# Tuning a minibinder against a molybdopterin dinucleotide-binding domain-containing protein

Target sequence, possibly one domain of the protein: MEMLANTVRMVDHDQAKELAFGDNTSLKENLAIGLMNPTDFKKLNLFQDSNIKLTNNFGMVIIKAKQDDNIPLGIINIPLSIWANQITGIENNELIYKNIRVEVEATKAAVLDFEDLLKSIRD

Starting binder, 70 residues: PSKEDYEKLAYWVLEFLSNPGVNDEQRRKARKMMKELGLSKDEAAEMVKEALGISKHKARVEVYTVLYAD

A model of the two together, with the target as the first chain:
Amino acid sequence: MEMLANTVRMVDHDQAKELAFGDNTSLKENLAIGLMNPTDFKKLNLFQDSNIKLTNNFGMVIIKAKQDDNIPLGIINIPLSIWANQITGIENNELIYKNIRVEVEATKAAVLDFEDLLKSIRD
Amino acid sequence: PSKEDYEKLAYWVLEFLSNPGVNDEQRRKARKMMKELGLSKDEAAEMVKEALGISKHKARVEVYTVLYAD
């Protein structure tokens, strides 16, 4: 299913700094999420705690889908993070991080924690 | 830049890589550090690449996110 992703500021720096130095699980739970309209959630046959795989020309990432009534149809909002940045990119020396085309599908694959994500993108 | 400068910048970038909401204060700090070290965005991305072992393109995305994302 094609959607438009927006990467958005959702947690202030002081909280992110504490999370980044604290527990990898807390960082993943707060950042590796995508907020989407309940109608789109149902279209993907998602259940509680379902993971989704996002893919585009910049890359691929697995995150947890969450319902939010305030999200427009066809939109997925994702916190700014290293997870979100797997599907963002740079074109013409500009960051492309809003209204990004993504293919979205349900997956049983696990969301990688911060360290495992870094390992997966190492050369 | 010295080895110590590279390690300091790599630590700062890693701290910001998992940042969920870069604010104006953090942008000012990042820009100040890059100015003090005499680094362009491309040079900062090279340091991130070397520190994390990721591709240059991935490193550029993280640097641009710290500097420009809302």

All structures and binding outcomes here are computed predictions, not laboratory measurements.

At the start, binder helix 4 lies across target Leu80, Asn85, Gly89, Ile90 and Leu95. Helix 1 rests against target Phe114, while the end of helix 3 and the following loop meet the target's tail, Ile121 to Asp123. Each round mutates the running best, and only improvements carry forward.

## Round 1: Ser55→Phe

Per the model, Ser55→Phe probably impairs recognition severely. This loop serine grazes target Ile121 and Asp123, and with phenylalanine the binder cannot be placed reliably. There may be no room for a ring beside the tail.

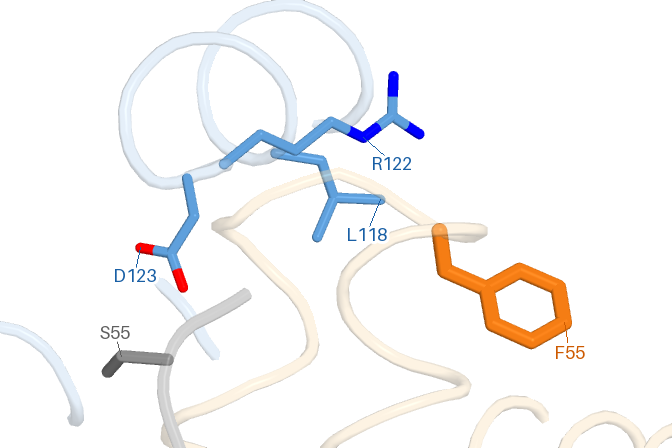
Ser55→Phe overlaid on the earlier pose, with the old side chain gray, the new one orange, and target Leu118, Arg122 and Asp123 blue. Only one of the repeated predictions is pictured each time, with dashes for its possible hydrogen bonds; a bond that most other predictions lack is treated as absent in the text.

## Round 2: Ile54→Val

Ile54→Val in the binder is predicted to be on par with the running best. Both branched side chains reach from the loop to target Ile121 and Arg122, so isoleucine's extra carbon seems dispensable.

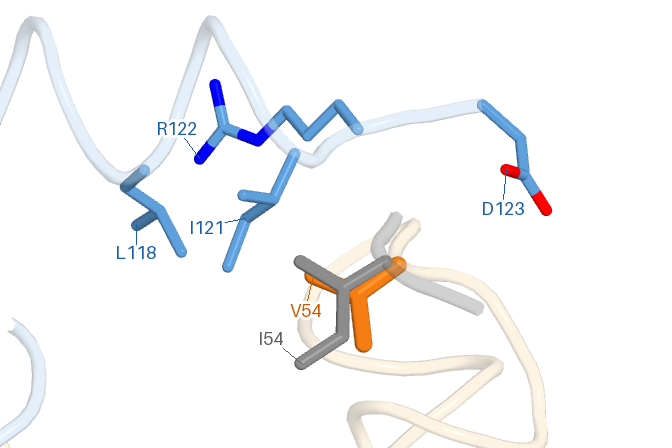
Ile54→Val beside target Ile121 and Arg122.

## Round 3: Gly21→Lys

Against the target, the Gly21→Lys form is expected to match the running best. In helix 2, glycine skims target Arg9, whereas lysine lies against target Val11. Contacts lost elsewhere, with target Phe114 and Arg122, may offset that gain.

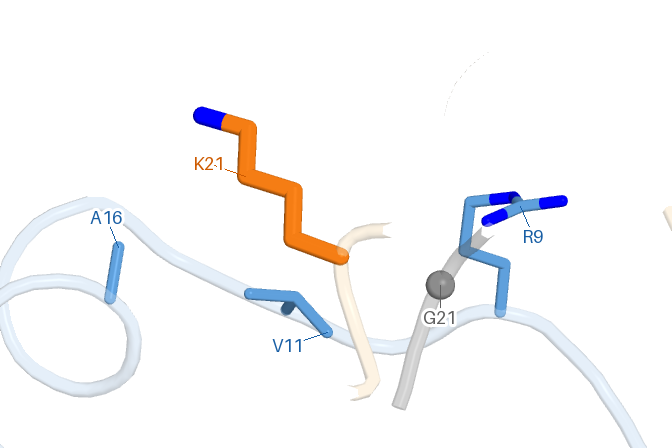
Gly21→Lys with target Arg9, Val11 and Ala16.

## Round 4: Val61→Tyr

Per the model, Val61→Tyr probably impairs recognition badly. The helix 4 valine nestles against target Asn85, Gly89 and Ile90, while tyrosine yields no trustworthy pose. Packing against glycine brings a side chain close to the backbone, plausibly too close for a ring.

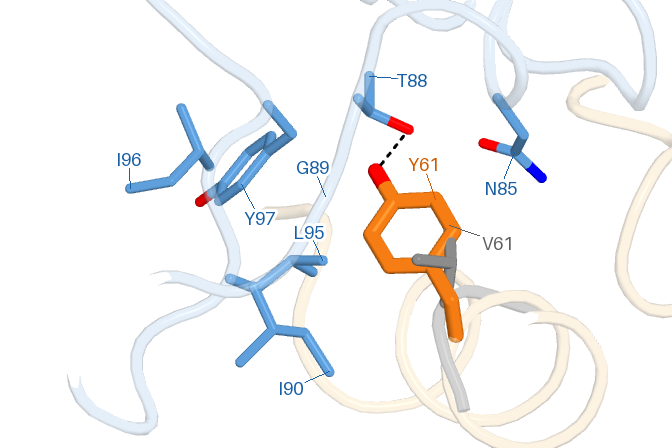
Val61→Tyr among target Asn85, Gly89, Ile90 and Leu95.

## Round 5: Asp70→Lys

With Asp70→Lys, predicted binding is level with the running best. Either terminal residue only brushes target Arg9, Tyr97 and Lys98, which may be why reversing the charge matters little.

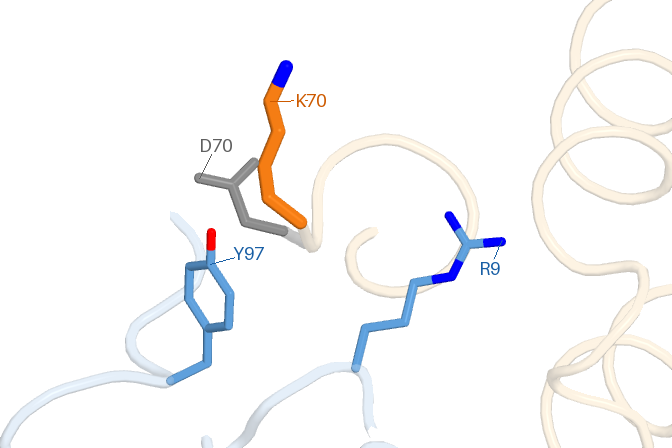
Asp70→Lys near target Arg9 and Tyr97.

## Round 6: Glu15→Ala

The Glu15→Ala form is computed to perform on a par with the running best. Neither side chain keeps a stable target contact. Along the same helix, binder Leu17 replaces Leu14 and Ser18 against target Phe114.

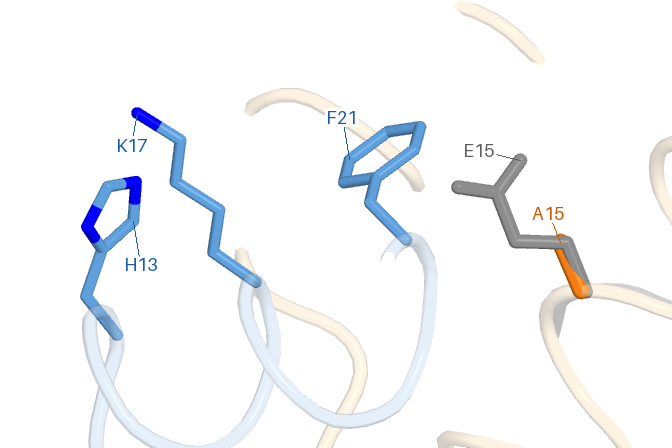
Glu15→Ala with target His13, Lys17 and Phe21.

## Round 7: Val22→Ser, Asn23→His, Asp70→Ala

Per the model, Val22→Ser, Asn23→His and Asp70→Ala together probably enhance recognition. In helix 2, position 22 stays off the target, but His23, unlike asparagine, hydrogen-bonds to target Arg9 and packs against it and Leu80. Ala70 turns a glancing contact into a backbone hydrogen bond with target Tyr97. These additions could explain the gain, though no mutation is isolated. All three carry forward.

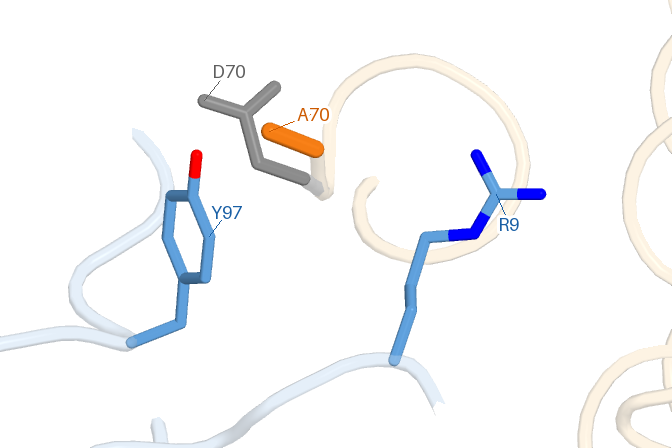
Asp70→Ala near target Arg9 and Tyr97.

## Round 8: Ser55→Phe

Ser55→Phe is predicted to make a far poorer binder than the new running best. Serine's light touch on target Ile121 and Asp123 again gives way to an uncertain pose.

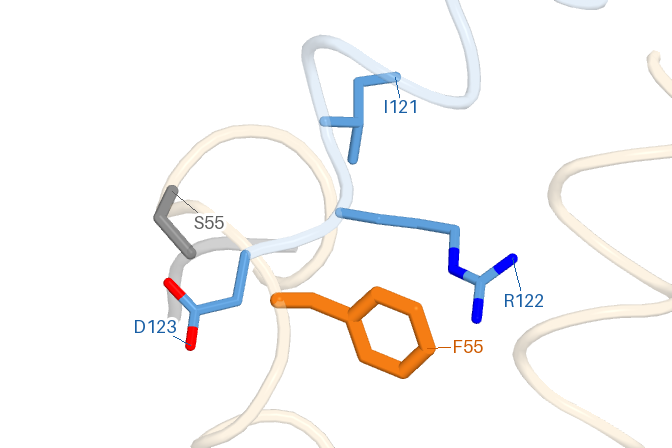
Ser55→Phe beside target Ile121, Arg122 and Asp123.

## Round 9: Asn19→Trp, Leu52→Asp, Arg60→Tyr

The form with Asn19→Trp, Leu52→Asp and Arg60→Tyr is expected to perform far worse. Where the loop asparagine grazes target Leu19, tryptophan reaches target Glu18 and Leu27. However, Asp52 loses the backbone hydrogen bond to target Arg122, Tyr60 loosens the contact with target Ile90, and the binder shifts. No single mutation can take the blame.

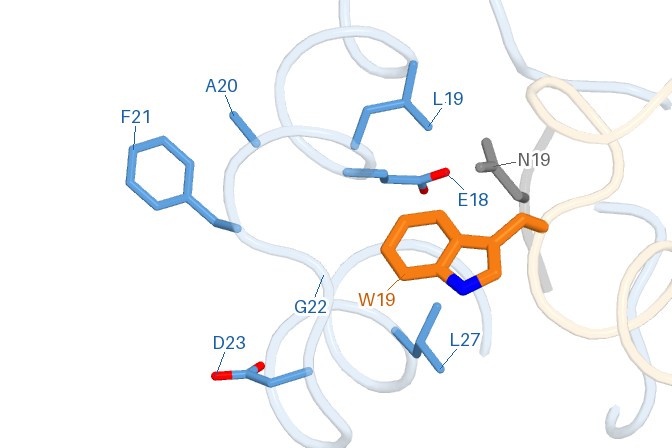
Asn19→Trp with target Glu18, Leu19 and Leu27.

## Round 10: Tyr64→Met

Per the model, Tyr64→Met probably enhances recognition. Both residues pack from helix 4 against target Ile90 and Leu95, and methionine also reaches target Glu94. Its flexible chain may fit this nonpolar patch better than a rigid ring. Met64 is kept.

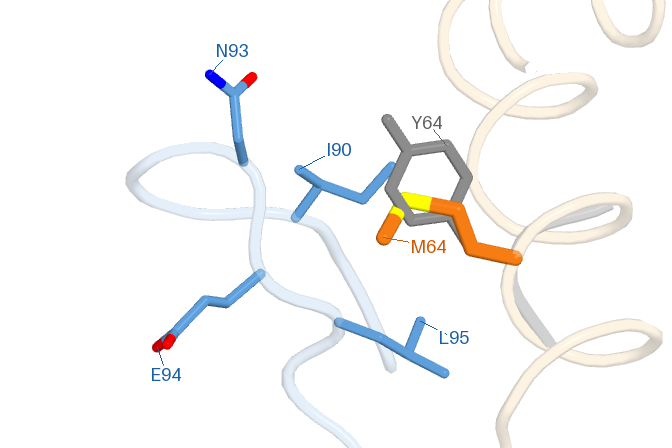
Tyr64→Met against target Ile90, Glu94 and Leu95.

## Round 11: Glu62→Met

Glu62→Met is predicted to give a better binder than the running best. In helix 4, glutamate by now only skims target Asn85. Methionine lightly touches target Ile82 and Ile121 as well, and binder Leu14 gains contact with target Phe114. Removing a charge near nonpolar residues may lower the cost of shedding water. Met62 carries forward.

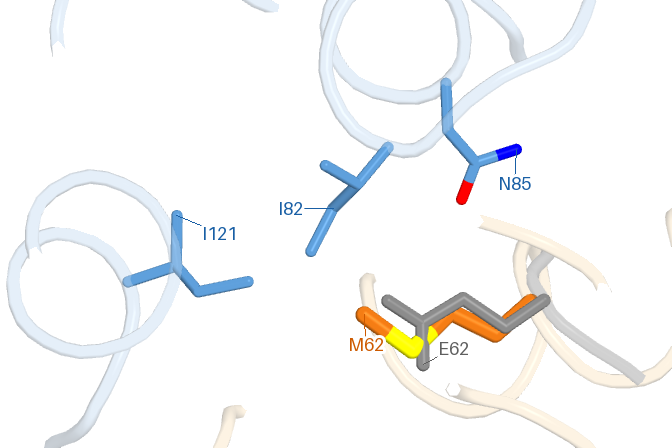
Glu62→Met near target Ile82, Asn85 and Ile121.

## Round 12: His23→Arg, Lys58→Gln, Met64→Tyr

The form with His23→Arg, Lys58→Gln and Met64→Tyr performs on a par with the running best in the model. Arg23 hydrogen-bonds to the backbone of target Leu80 instead of to Arg9. Gln58 preserves the hydrogen bond to target Gln86 and adds contact with Ile121, while Tyr64 still covers target Ile90 and Leu95. Given round 10, the other mutations may compensate for tyrosine's return.

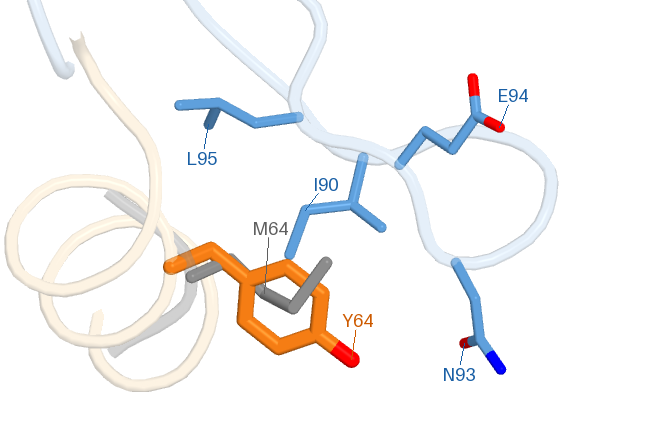
Met64→Tyr against target Ile90, Asn93 and Leu95.

## Round 13: Arg60→Ile

Per the model, Arg60→Ile probably leaves recognition intact. Arginine leans from helix 4 onto target Ile90, which isoleucine hardly reaches, so this contact seems to contribute little.

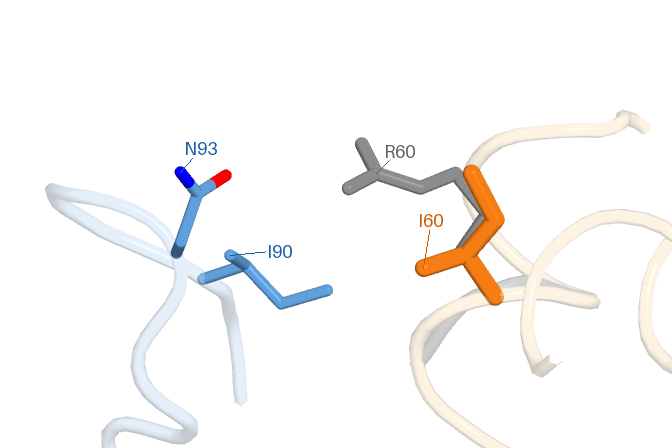
Arg60→Ile near target Ile90 and Asn93.

## Round 14: Leu17→Tyr, Asp24→Glu, Ile54→Phe

With Leu17→Tyr, Asp24→Glu and Ile54→Phe, the binder is predicted to be level with the running best. In helix 1, Tyr17 keeps leucine's packing and adds target Phe114, but trades a backbone hydrogen bond with target Ile82 for a bond to Asn85. Glu24 retains the salt bridge to target Arg9, and Phe54 still meets target Ile121 and Arg122. The larger residues mostly do the same jobs.

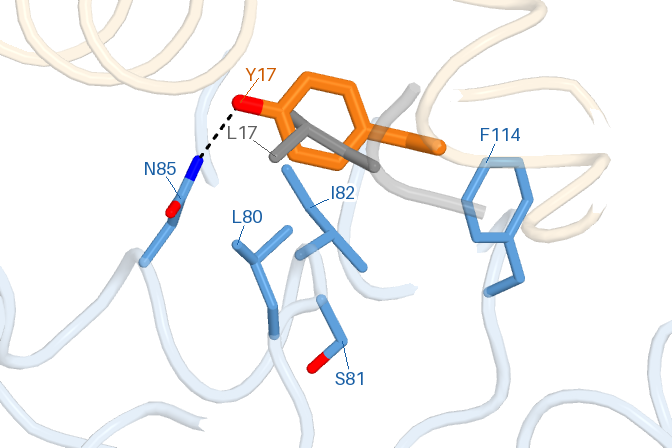
Leu17→Tyr among target Ser81, Ile82, Asn85 and Phe114.

## Round 15: Lys58→Leu

Against the target, the Lys58→Leu form is computed to perform far worse. Leucine packs from helix 4 against target Ile121 but cannot replace lysine's hydrogen bond to target Gln86. Glutamine keeps that bond in round 12, suggesting that hydrogen bonding matters more here than charge.

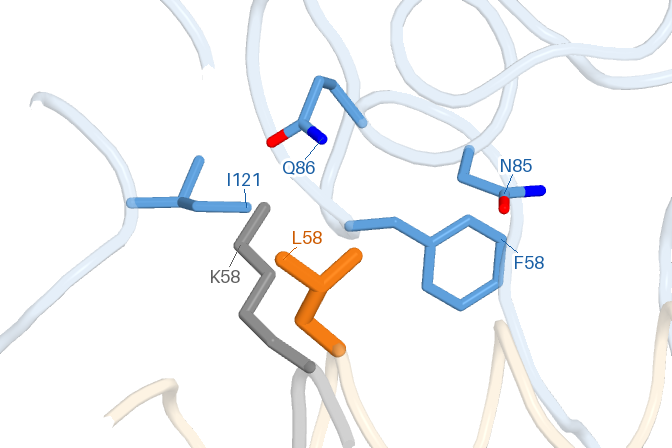
Lys58→Leu near target Gln86 and Ile121.

## Round 16: Leu14→Val, Ser18→Trp, Met62→Phe

Per the model, Leu14→Val, Ser18→Trp and Met62→Phe together probably impair recognition severely. Val14 keeps target Phe114 but loses Leu118. Trp18 adds target Asn24 and Leu27, and Phe62 presses on residues that methionine only brushes. Extra contact is no guarantee of improvement: crowding or the shorter residue 14 could be responsible.

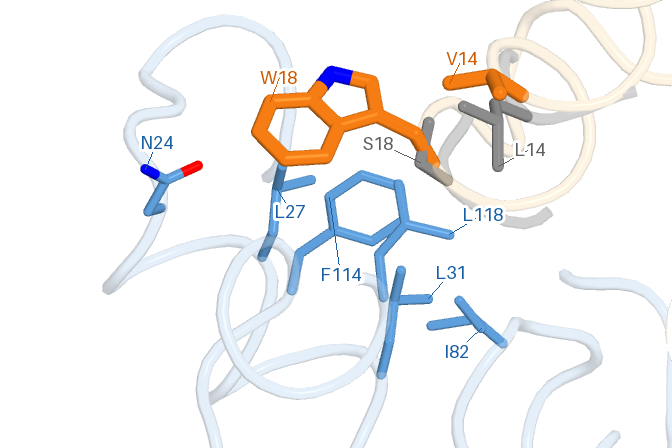
Ser18→Trp and Leu14→Val with target Asn24, Leu27, Phe114 and Leu118.

## Round 17: Ala70→Leu

Ala70→Leu is predicted to make a poorer binder. Both residues merely graze target Arg9 and Tyr97. The cost may be indirect, since binder Leu17, Pro20 and His23 lose packing against target Ser81, Leu31 and Arg9 respectively, although other contacts form.

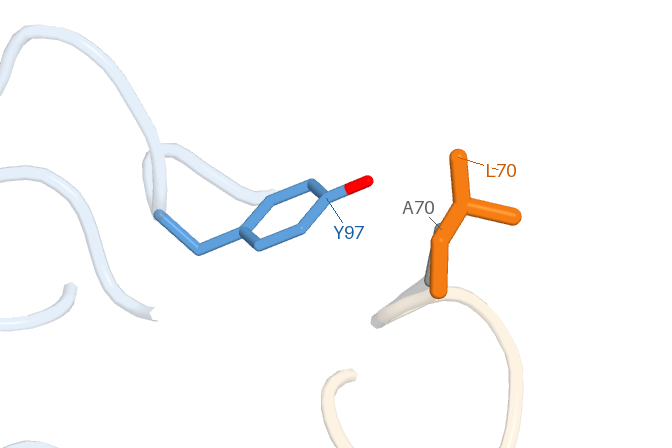
Ala70→Leu beside target Tyr97.

## Round 18: Leu52→His

The Leu52→His form is expected to perform far worse than the running best. The backbone hydrogen bond to target Arg122 survives, though binder His23 loses packing against target Arg9. The contacts do not explain so large a drop; perhaps leucine helps hold helix 3 in place.

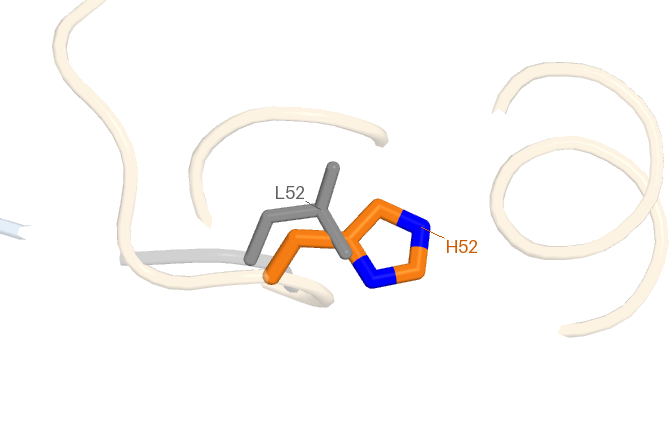
Leu52→His, with no target residue close enough to draw.

## Round 19: Ser55→Phe

Per the model, Ser55→Phe probably impairs recognition severely here too. Serine skims target Ile121 and Asp123, while phenylalanine leaves no dependable pose, again suggesting that this loop cannot accommodate the ring.

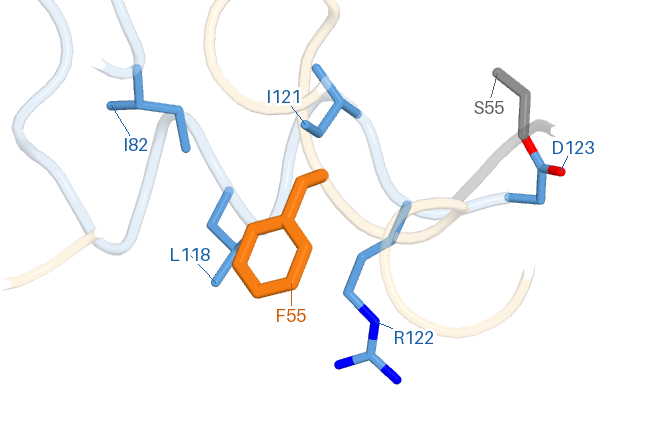
Ser55→Phe overlaid on the earlier pose, near target Ile121, Arg122 and Asp123.

## The best design

The design from round 11 is the overall best: PSKEDYEKLAYWVLEFLSNPGSHDEQRRKARKMMKELGLSKDEAAEMVKEALGISKHKARVMVMTVLYAA

It carries Val22→Ser, Asn23→His, Glu62→Met, Tyr64→Met and Asp70→Ala. It is predicted to bind far better than the start, with a confidently modelled interface.

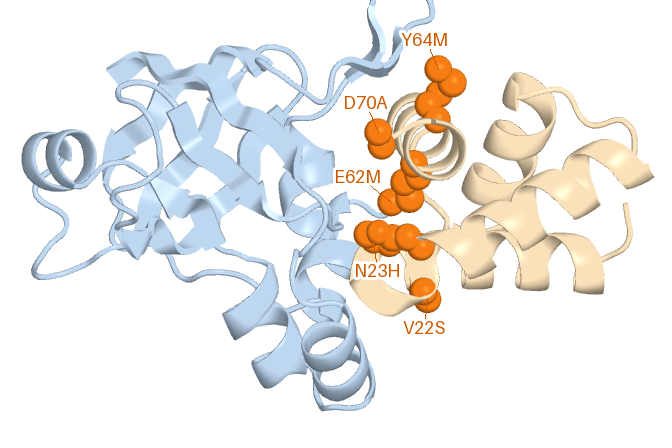
The final complex, with the target pale blue, the binder pale orange, and side chains that differ from the start as orange spheres.

## What this target wants

The predictions favor a binder whose helix 4 combines nonpolar packing with well-placed hydrogen bonds. Compact Val61 fits against target Gly89 and Ile90, flexible Met64 covers target Ile90 and Leu95, and methionine is preferred to glutamate at binder position 62. Position 58 appears to need a hydrogen-bonding side chain for target Gln86, while Thr65 bonds to target Asn85.

Elsewhere, the favored binder sets Leu14 against target Phe114 and Leu118, and Leu17 against target Ile82. Its polar His23 and acidic Asp24 engage target Arg9. It holds the target's tail through backbone hydrogen bonds from Leu52 and Gly53, with a nonpolar residue at 54 whose size seems less important.

In the binder, the predictions argue against aromatic rings at 55 and 61, leucine at 58 or 70, and histidine at 52. Added bulk is no dependable route to stronger predicted binding, even when it creates contacts.